The target is peptide deformylase from Bacillota.

Target sequence: MAIRKILHEGDPTLLKKSRRVKRFDDRLATLADDMIETMYDSDGVGLAAPQVGVLRRLFVMDVMDSEGEEEPVIFVNPEIIAEDGVQRGIEGCLSLPGLVGVVSRPLTVTIRAQDIDGEYFEETYTGLAARCVCHETDHLDGILYRRRSETVLCTREEYEEEVRRKAEIEAARQEEGDASDDDTVSELSADEECHDAMPEDEVDA

Starting nanobody (VHH), numbered sequentially along the chain: EVQLVESGGGLVQTGDSLRLSCAASGSTLSIFAMAWFRQAPGKQRELVARVTFRGKTIYADFAKVRFTISRDTAKQTVYLQMSSLRPEDTAVYYCAVRRNRPWYWGQGTQVTVSS

Here is the predicted structure of the unmutated complex.
């Protein structure tokens, strides 16, 4: 197992479409293992092969949102076959270190993929896991989340300051008149984040 | 293509200890999770313990105090140390590994605890 270098925005590889995997051999399995180690080393919850310079339709994910003790999952030749609902939340990306943006995604997705041995499976994900599936699948088509962001990307610190400032304004309005509480779902929820996107190291690793 | 070789089962008395082991062979790639399950006669297979890729251990409630799972990553081997065995621990114990969506199962080893 080895840590692989994560490519950053500006590298043209990240904008290319990845090819289907046809051979389920030891080289594929080694790549998947290296990607898992690289994902964990960077405190990510997902990583796509283009982000480590390999244009294959492969990503790995471990969002740990169910019981906090899940194993990584390997998705080979993934295809989103169903979507339902909408969620709005922050994303970041190991290839755009230190930046976050607000992105709308399906609330629920059903994905069809192959495992490391080439066997097909289907799985339905909701919430953060669904967001990460969409984010990583986009990488396989050369799409960075900047393209989908509803906000100008900013640093995580700038975003957190903006969340605090809006909360202070809202608290002042509530003290004056006990105002509505439903307008903050998408912008004030700092705990709704896609973790593959939030490396704190910022420096090329 | 992963092969699992289980050992350490047998007949013991109430209060005895046993150590089960299971070696995974085949690919040199990491096994994402390793686990022990058991199936008593007439019952469904149930998790005993598992160890995750990152080394976190998870136990069924009945196993938390008396059983310890451990992993030797270099040997691709998982162990189940069972102590203070009781007749209700009588079951076939299955090693399981996950590199794929479904668990890959061993053949099982019988543990029988007499009073």
């Amino acid at each position: 197992m080895a840590i692989r270098k994560i490519l950053h925005e500006g590298d043209p590889t990240l904008l290319k479409k990845s090819r289907r995997v046809k051979r389920f051999d030891d080289r594929l399995a080694t790549l998947a293992d290296d990607m898992i180690e690289t994902m964990y080393d960077s405190d990510g919850v997902g990583l796509a092969a283009p982000q480590v310079g390999v244009l294959r339709r492969l990503f790995v994910m471990d969002v740990m949102d169910s019981e906090g003790e899940e194993e990584p999952v390997i998705f080979v030749n993934p295809e989103i076959i169903a979507e339902d609902g909408v969620q709005r939340g922050i994303e970041g990306c190991l290839s755009l270190p230190g930046l976050v943006g607000v992105v709308s995604r399906p609330l629920t997705v059903t994905i069809r993929a192959q495992d490391i041995d080439g066997e097909y499976f289907e799985e339905t994900y909701t919430g953060l896991a669904a967001r990460c599936v969409c984010h990583e699948t986009d990488h396989l088509d050369g799409i960075l989340y900047r393209r989908r962001s509803e906000t100008v990307l900013c640093t995580r610190e700038e975003y957190e300051e903006e969340v605090r400032r809006k909360a202070e304004i809202e608290a002042a309005r509530q003290e004056e008149g006990d105002a509505s509480d439903d307008d903050t779902v998408s912008e004030l929820s700092a705990d709704e984040e896609c973790h593959d996107a939030m490396p704190e190291d910022e420096v090329d690793a | 293509e992963v092969q699992l070789v289980e050992s350490g089962g047998g007949l013991v008395q109430t209060g005895d200890s046993l150590r089960l082991s299971c070696a995974a062979s085949g690919s040199t790639l990491s096994i994402f999770a390793m686990a022990w399950f058991r199936q008593a006669p007439g019952k469904q297979r149930e998790l005993v313990a598992r160890v995750t890729f990152r080394g976190k251990t998870i136990y069924a409630d009945f196993a938390k105090v008396r059983f310890t799972i451990s992993r030797d990553t270099a040997k691709q081997t998982v162990y189940l140390q069972m102590s203070s065995l009781r007749p209700e621990d009588t079951a076939v114990y299955y090693c399981a590994v996950r590199r794929n969506r479904p668990w890959y199962w061993g053949q099982g080893t019988q543990v029988t605890v007499s009073s």

All structures and binding outcomes here are computed, not measured.

## Variant 1: I58L

I58L leaves the nanobody an equally good binder in the prediction. In CDR2, I58 rests against target loop residue E69, which leucine only grazes. Elsewhere, binder L29 picks up target D26 and binder T52 hydrogen-bonds to target E70, while binder F53 loses target P72. These shifts may cancel out. The starting design remains the current lead.

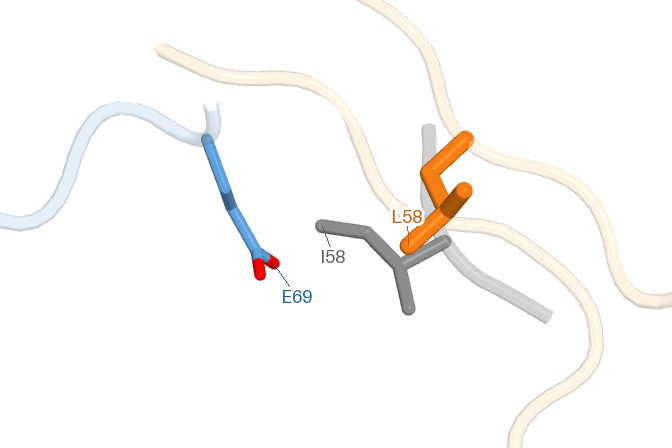
I58L beside target E69, with the old side chain in gray, the new one in orange and target residues in blue. Only one of the repeated predictions is pictured each time, with dashes for its possible hydrogen bonds; only those that persist from model to model count as bonds in the text.

## Variant 2: R50V

According to the structural model, R50V decreases binding to the target. R50, in CDR2, makes only glancing contact with target E69 and E71, yet the valine variant cannot be placed reliably. A positive charge near this acidic loop may matter even without close contact. R50 stays.

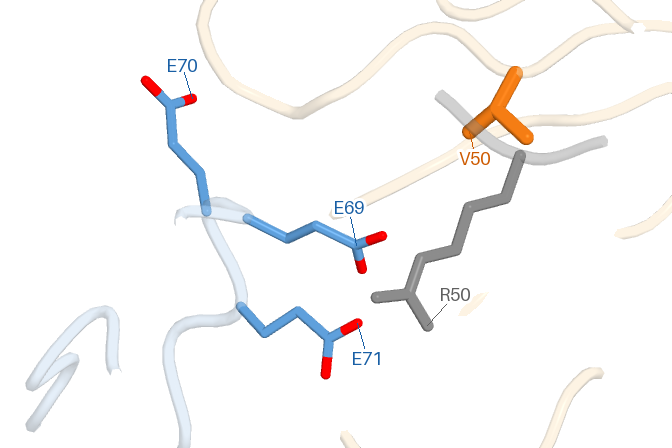
R50V with target E69, E70 and E71.

## Variant 3: S27T

With S27T in place, the binder is predicted to match the current lead. Neither serine nor threonine makes lasting contact with the target from this CDR1 position, so the extra methyl group seems to have little to act on. The mutation is not kept.

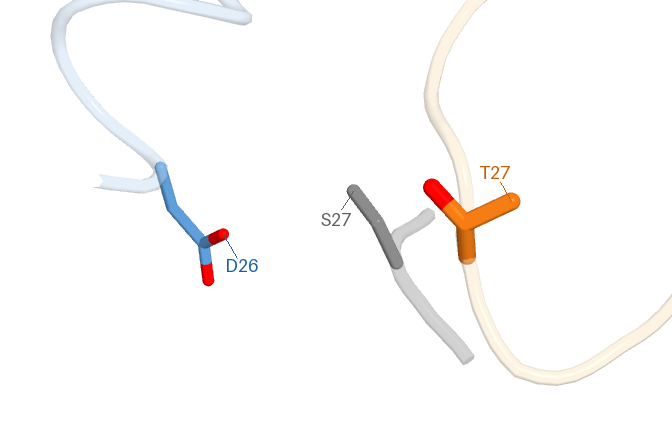
S27T with target D26.

## Variant 4: T52I

All told, the T52I variant is expected to bind the target more weakly. T52 of CDR2 lies against target E71, whereas the model finds no dependable binding position with isoleucine. Trading a small hydroxyl-bearing side chain for a larger hydrocarbon plausibly suits these target glutamates poorly. T52 is retained.

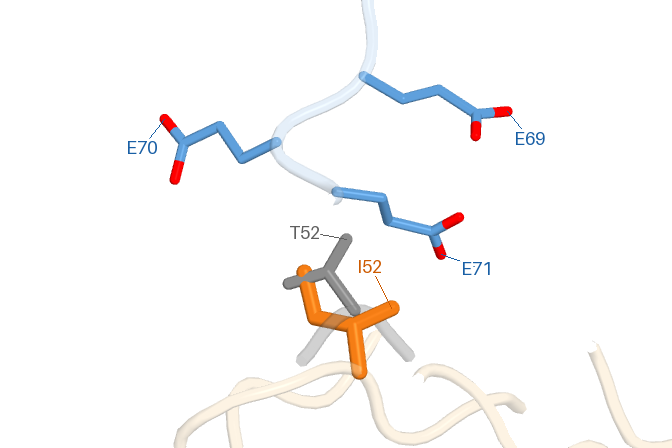
T52I with target E69, E70 and E71.

## Variant 5: F32Y

F32Y leaves predicted binding about as strong as before. In CDR1, F32 sits on a hydrophobic patch formed by target I36, P72 and I74. Tyrosine keeps these contacts and hydrogen-bonds to target D33, while binder T52 also reaches target E70. The new bond brings no net benefit, perhaps because both polar groups give up water to form it. The current lead is unchanged.

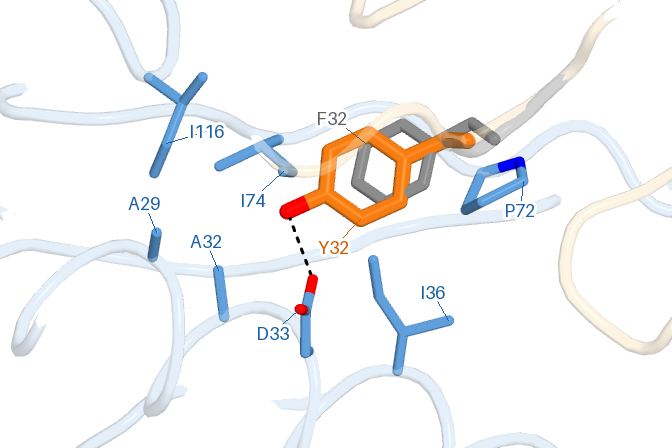
F32Y with target D33, I36, P72 and I74.

## Variant 6: F53W

In the structural model, F53W increases binding to the target. F53, in CDR2, lies across target helix residues I36 and Y40 and loop residue P72. Tryptophan holds all of these, extends to target M1, D33 and E37, and hydrogen-bonds to E37. The larger ring likely helps by covering more surface while offering an NH donor that phenylalanine lacks. This variant becomes the current lead.

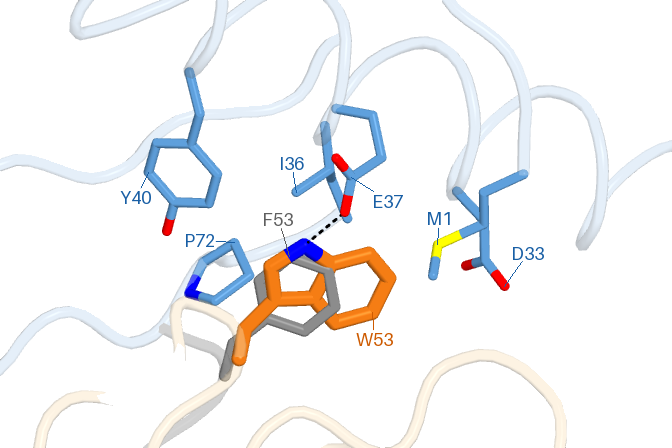
F53W with target M1, D33, I36, E37, Y40 and P72.

## Variant 7: R54Q

With R54Q in place, the binder underperforms the current lead in the prediction. In the lead, R54 of CDR2 leans on target Y40 and forms a salt bridge with target E70. With glutamine, the placement on the target is uncertain. This shorter, neutral side chain cannot form the salt bridge, a likely reason for the decline. R54 stays.

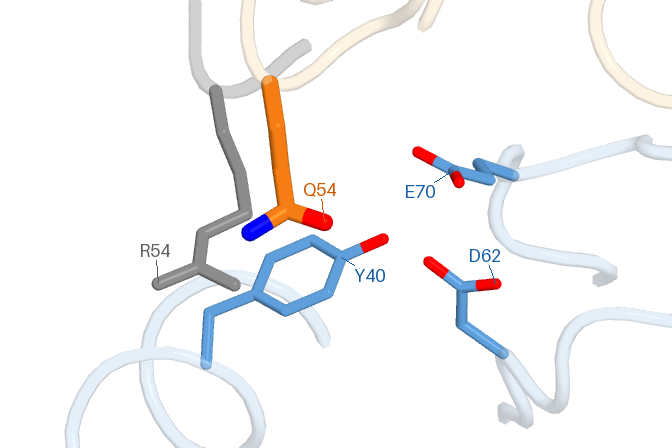
R54Q with target Y40, D62 and E70.

## Variant 8: K56R

Overall, the K56R variant is predicted to bind more weakly. K56, also in CDR2, hydrogen-bonds to the backbone of target G68, while the arginine variant yields no trustworthy complex. Both residues are positive, so charge alone does not explain the result. The broad guanidinium group may fit this loop less well than lysine's compact amine. K56 is retained.

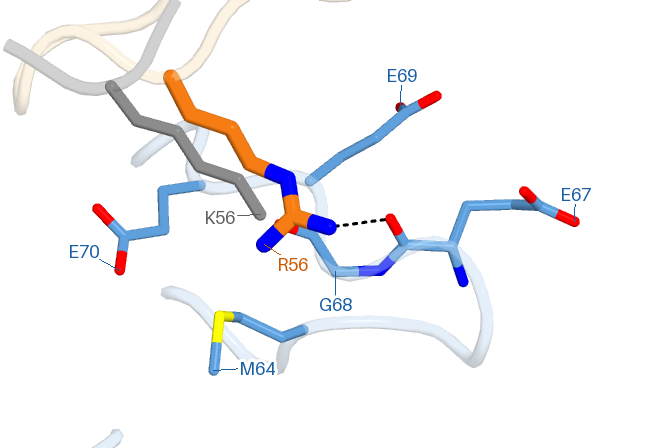
K56R with target G68 and nearby M64, E67, E69 and E70.

## Variant 9: R99Y

R99Y makes the nanobody a weaker predicted binder. R99 of CDR3 forms a salt bridge with target loop residue D117. With tyrosine, the model does not settle on a binding arrangement. A neutral aromatic ring is probably a poor substitute for the charge facing this aspartate. The mutation is dropped.

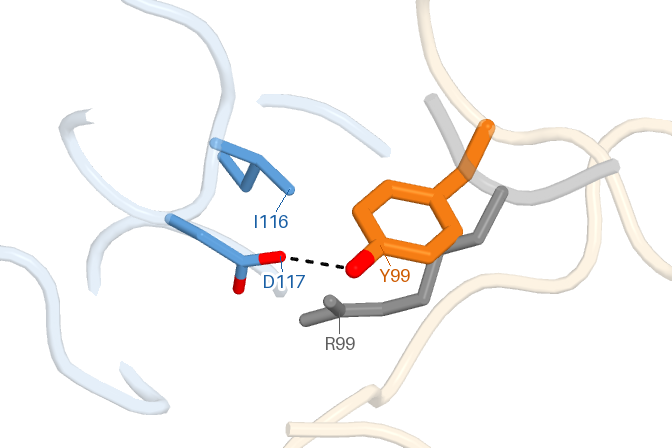
R99Y with target I116 and D117.

## Variant 10: W103N

According to the model, W103N decreases binding. W103, in CDR3, has no persistent contact with the target, yet the asparagine variant cannot be positioned with confidence. Target contacts do not explain this, though the tryptophan may help hold CDR3 in shape. W103 stays.

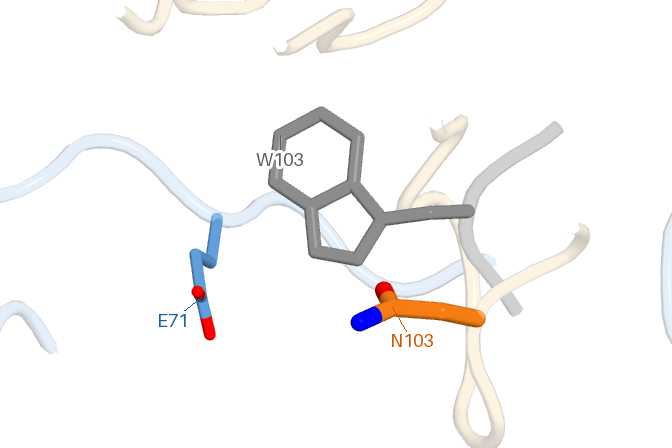
W103N with target E71.

## Variant 11: R54N

With R54N in place, the binder is predicted to fall far below the current lead. No reliable complex emerges once the arginine that meets target Y40 and E70 is gone. Asparagine is neutral like glutamine but shorter still, and its larger penalty suggests that reach matters here along with charge. R54 again stays.

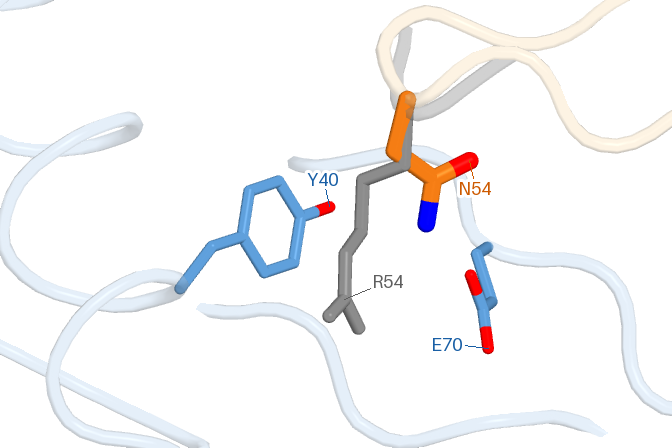
R54N laid onto the earlier design's pose, with target Y40 and E70.

## Variant 12: N100R

All told, the N100R variant is expected to bind more weakly. N100 of CDR3 touches target D115 and hydrogen-bonds to target D117. Arginine might seem a natural partner for these aspartates, but it leaves the binding position unresolved. It may be too bulky here, or place too much charge beside binder R98, R99 and R101. The current lead stands.

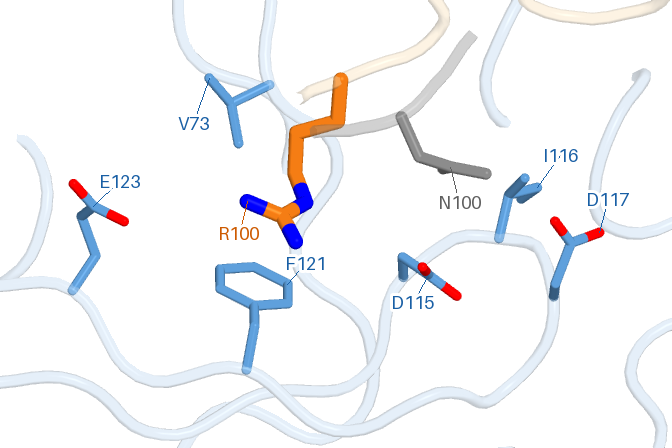
N100R with target D115 and D117 and nearby V73, I116, F121 and E123.

## Variant 13: L29A

L29A leaves the nanobody a weaker binder in the prediction. In CDR1, L29 rests on target helix residues D26 and A29. Alanine only brushes target A29 and D33, and a new contact between binder R54 and target E70 does not make up the difference. The methyl group is probably too short to cover the helix surface. L29 is retained.

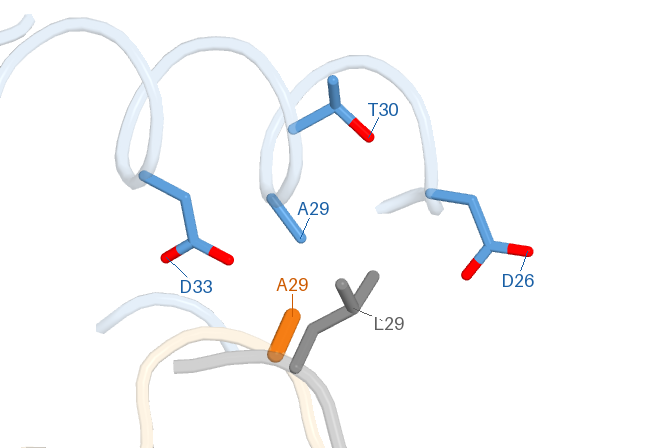
L29A with target D26, A29, T30 and D33.

## Variant 14: N100Q

According to the structural model, N100Q increases binding to the target. Glutamine keeps asparagine's contact with target D115 but gives up the hydrogen bond to D117. It instead reaches target strand residues V73 and I74 and hydrogen-bonds to the I74 backbone. Binder K56 also settles against target G68. One extra methylene seems to bring the amide to the strand without arginine's bulk or charge. This variant, which also carries F53W, becomes the current lead.

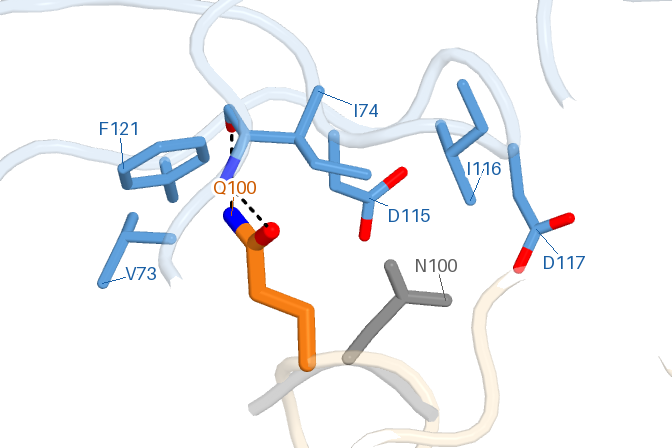
N100Q with target V73, I74, D115 and D117.

## Variant 15: F32T

With F32T in place, the binder is predicted to outperform the current lead. Threonine keeps only target P72 from phenylalanine's patch, giving up I36 and I74. Meanwhile, binder S30 gains contact with target I116, and binder A33 with target E71. A smaller side chain may let CDR1 sit more snugly, which would fit the lack of gain from tyrosine, though the contacts do not settle the cause. The mutation is kept.

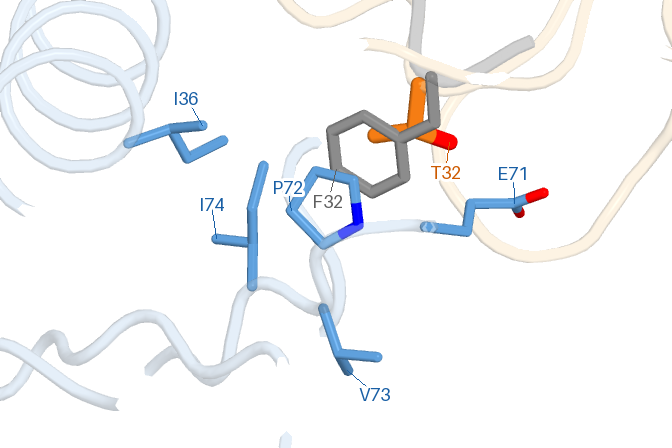
F32T with target I36, E71, P72, V73 and I74.

## What the target wants from a binder

The best design combines F32T, F53W and N100Q. It is predicted to bind far better than the starting nanobody, with moderate confidence in the modelled interface.

Final sequence: EVQLVESGGGLVQTGDSLRLSCAASGSTLSITAMAWFRQAPGKQRELVARVTWRGKTIYADFAKVRFTISRDTAKQTVYLQMSSLRPEDTAVYYCAVRRQRPWYWGQGTQVTVSS

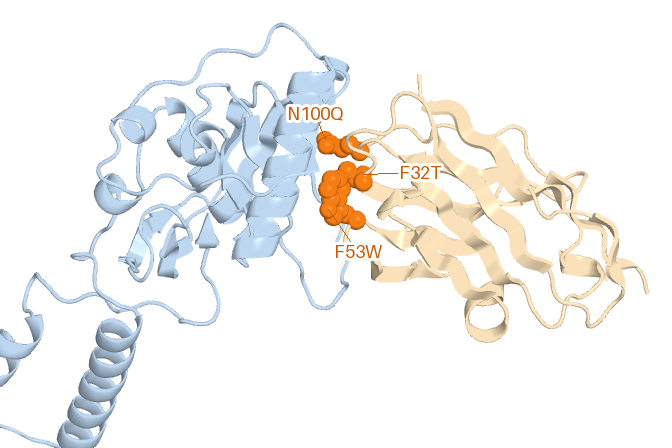
The final complex, with the target in pale blue, the binder in pale orange and side chains that differ from the start as orange spheres.

The predictions favor a binder that covers the target's exposed hydrophobic side chains and meets its acidic loops with positive charge. On the helix, they favor tryptophan at binder position 53, spanning target I36 and Y40 and bonding to E37, and leucine at 29 against target D26 and A29. Binder S30 adds hydrogen bonds to target A29 and D33. At binder position 32, a small threonine on target P72 is preferred to either aromatic residue tried. At 100, the neutral amide of glutamine suits the backbone of target I74.

In the final model, binder R50 forms salt bridges with target E69 and E71, R98 with E71, and R99 with D117. Binder K56 bonds to the backbone of target G68, and binder R54 rests on target Y40, though its earlier salt bridge is absent.

The predictions argue against neutral replacements for binder R50, R54 or R99, but also against introducing arginine at 56 or 100. They disfavor isoleucine at 52, alanine at 29 and asparagine in place of W103, even though that tryptophan makes no steady target contact. The conservative swaps at binder positions 27 and 58 make little predicted difference.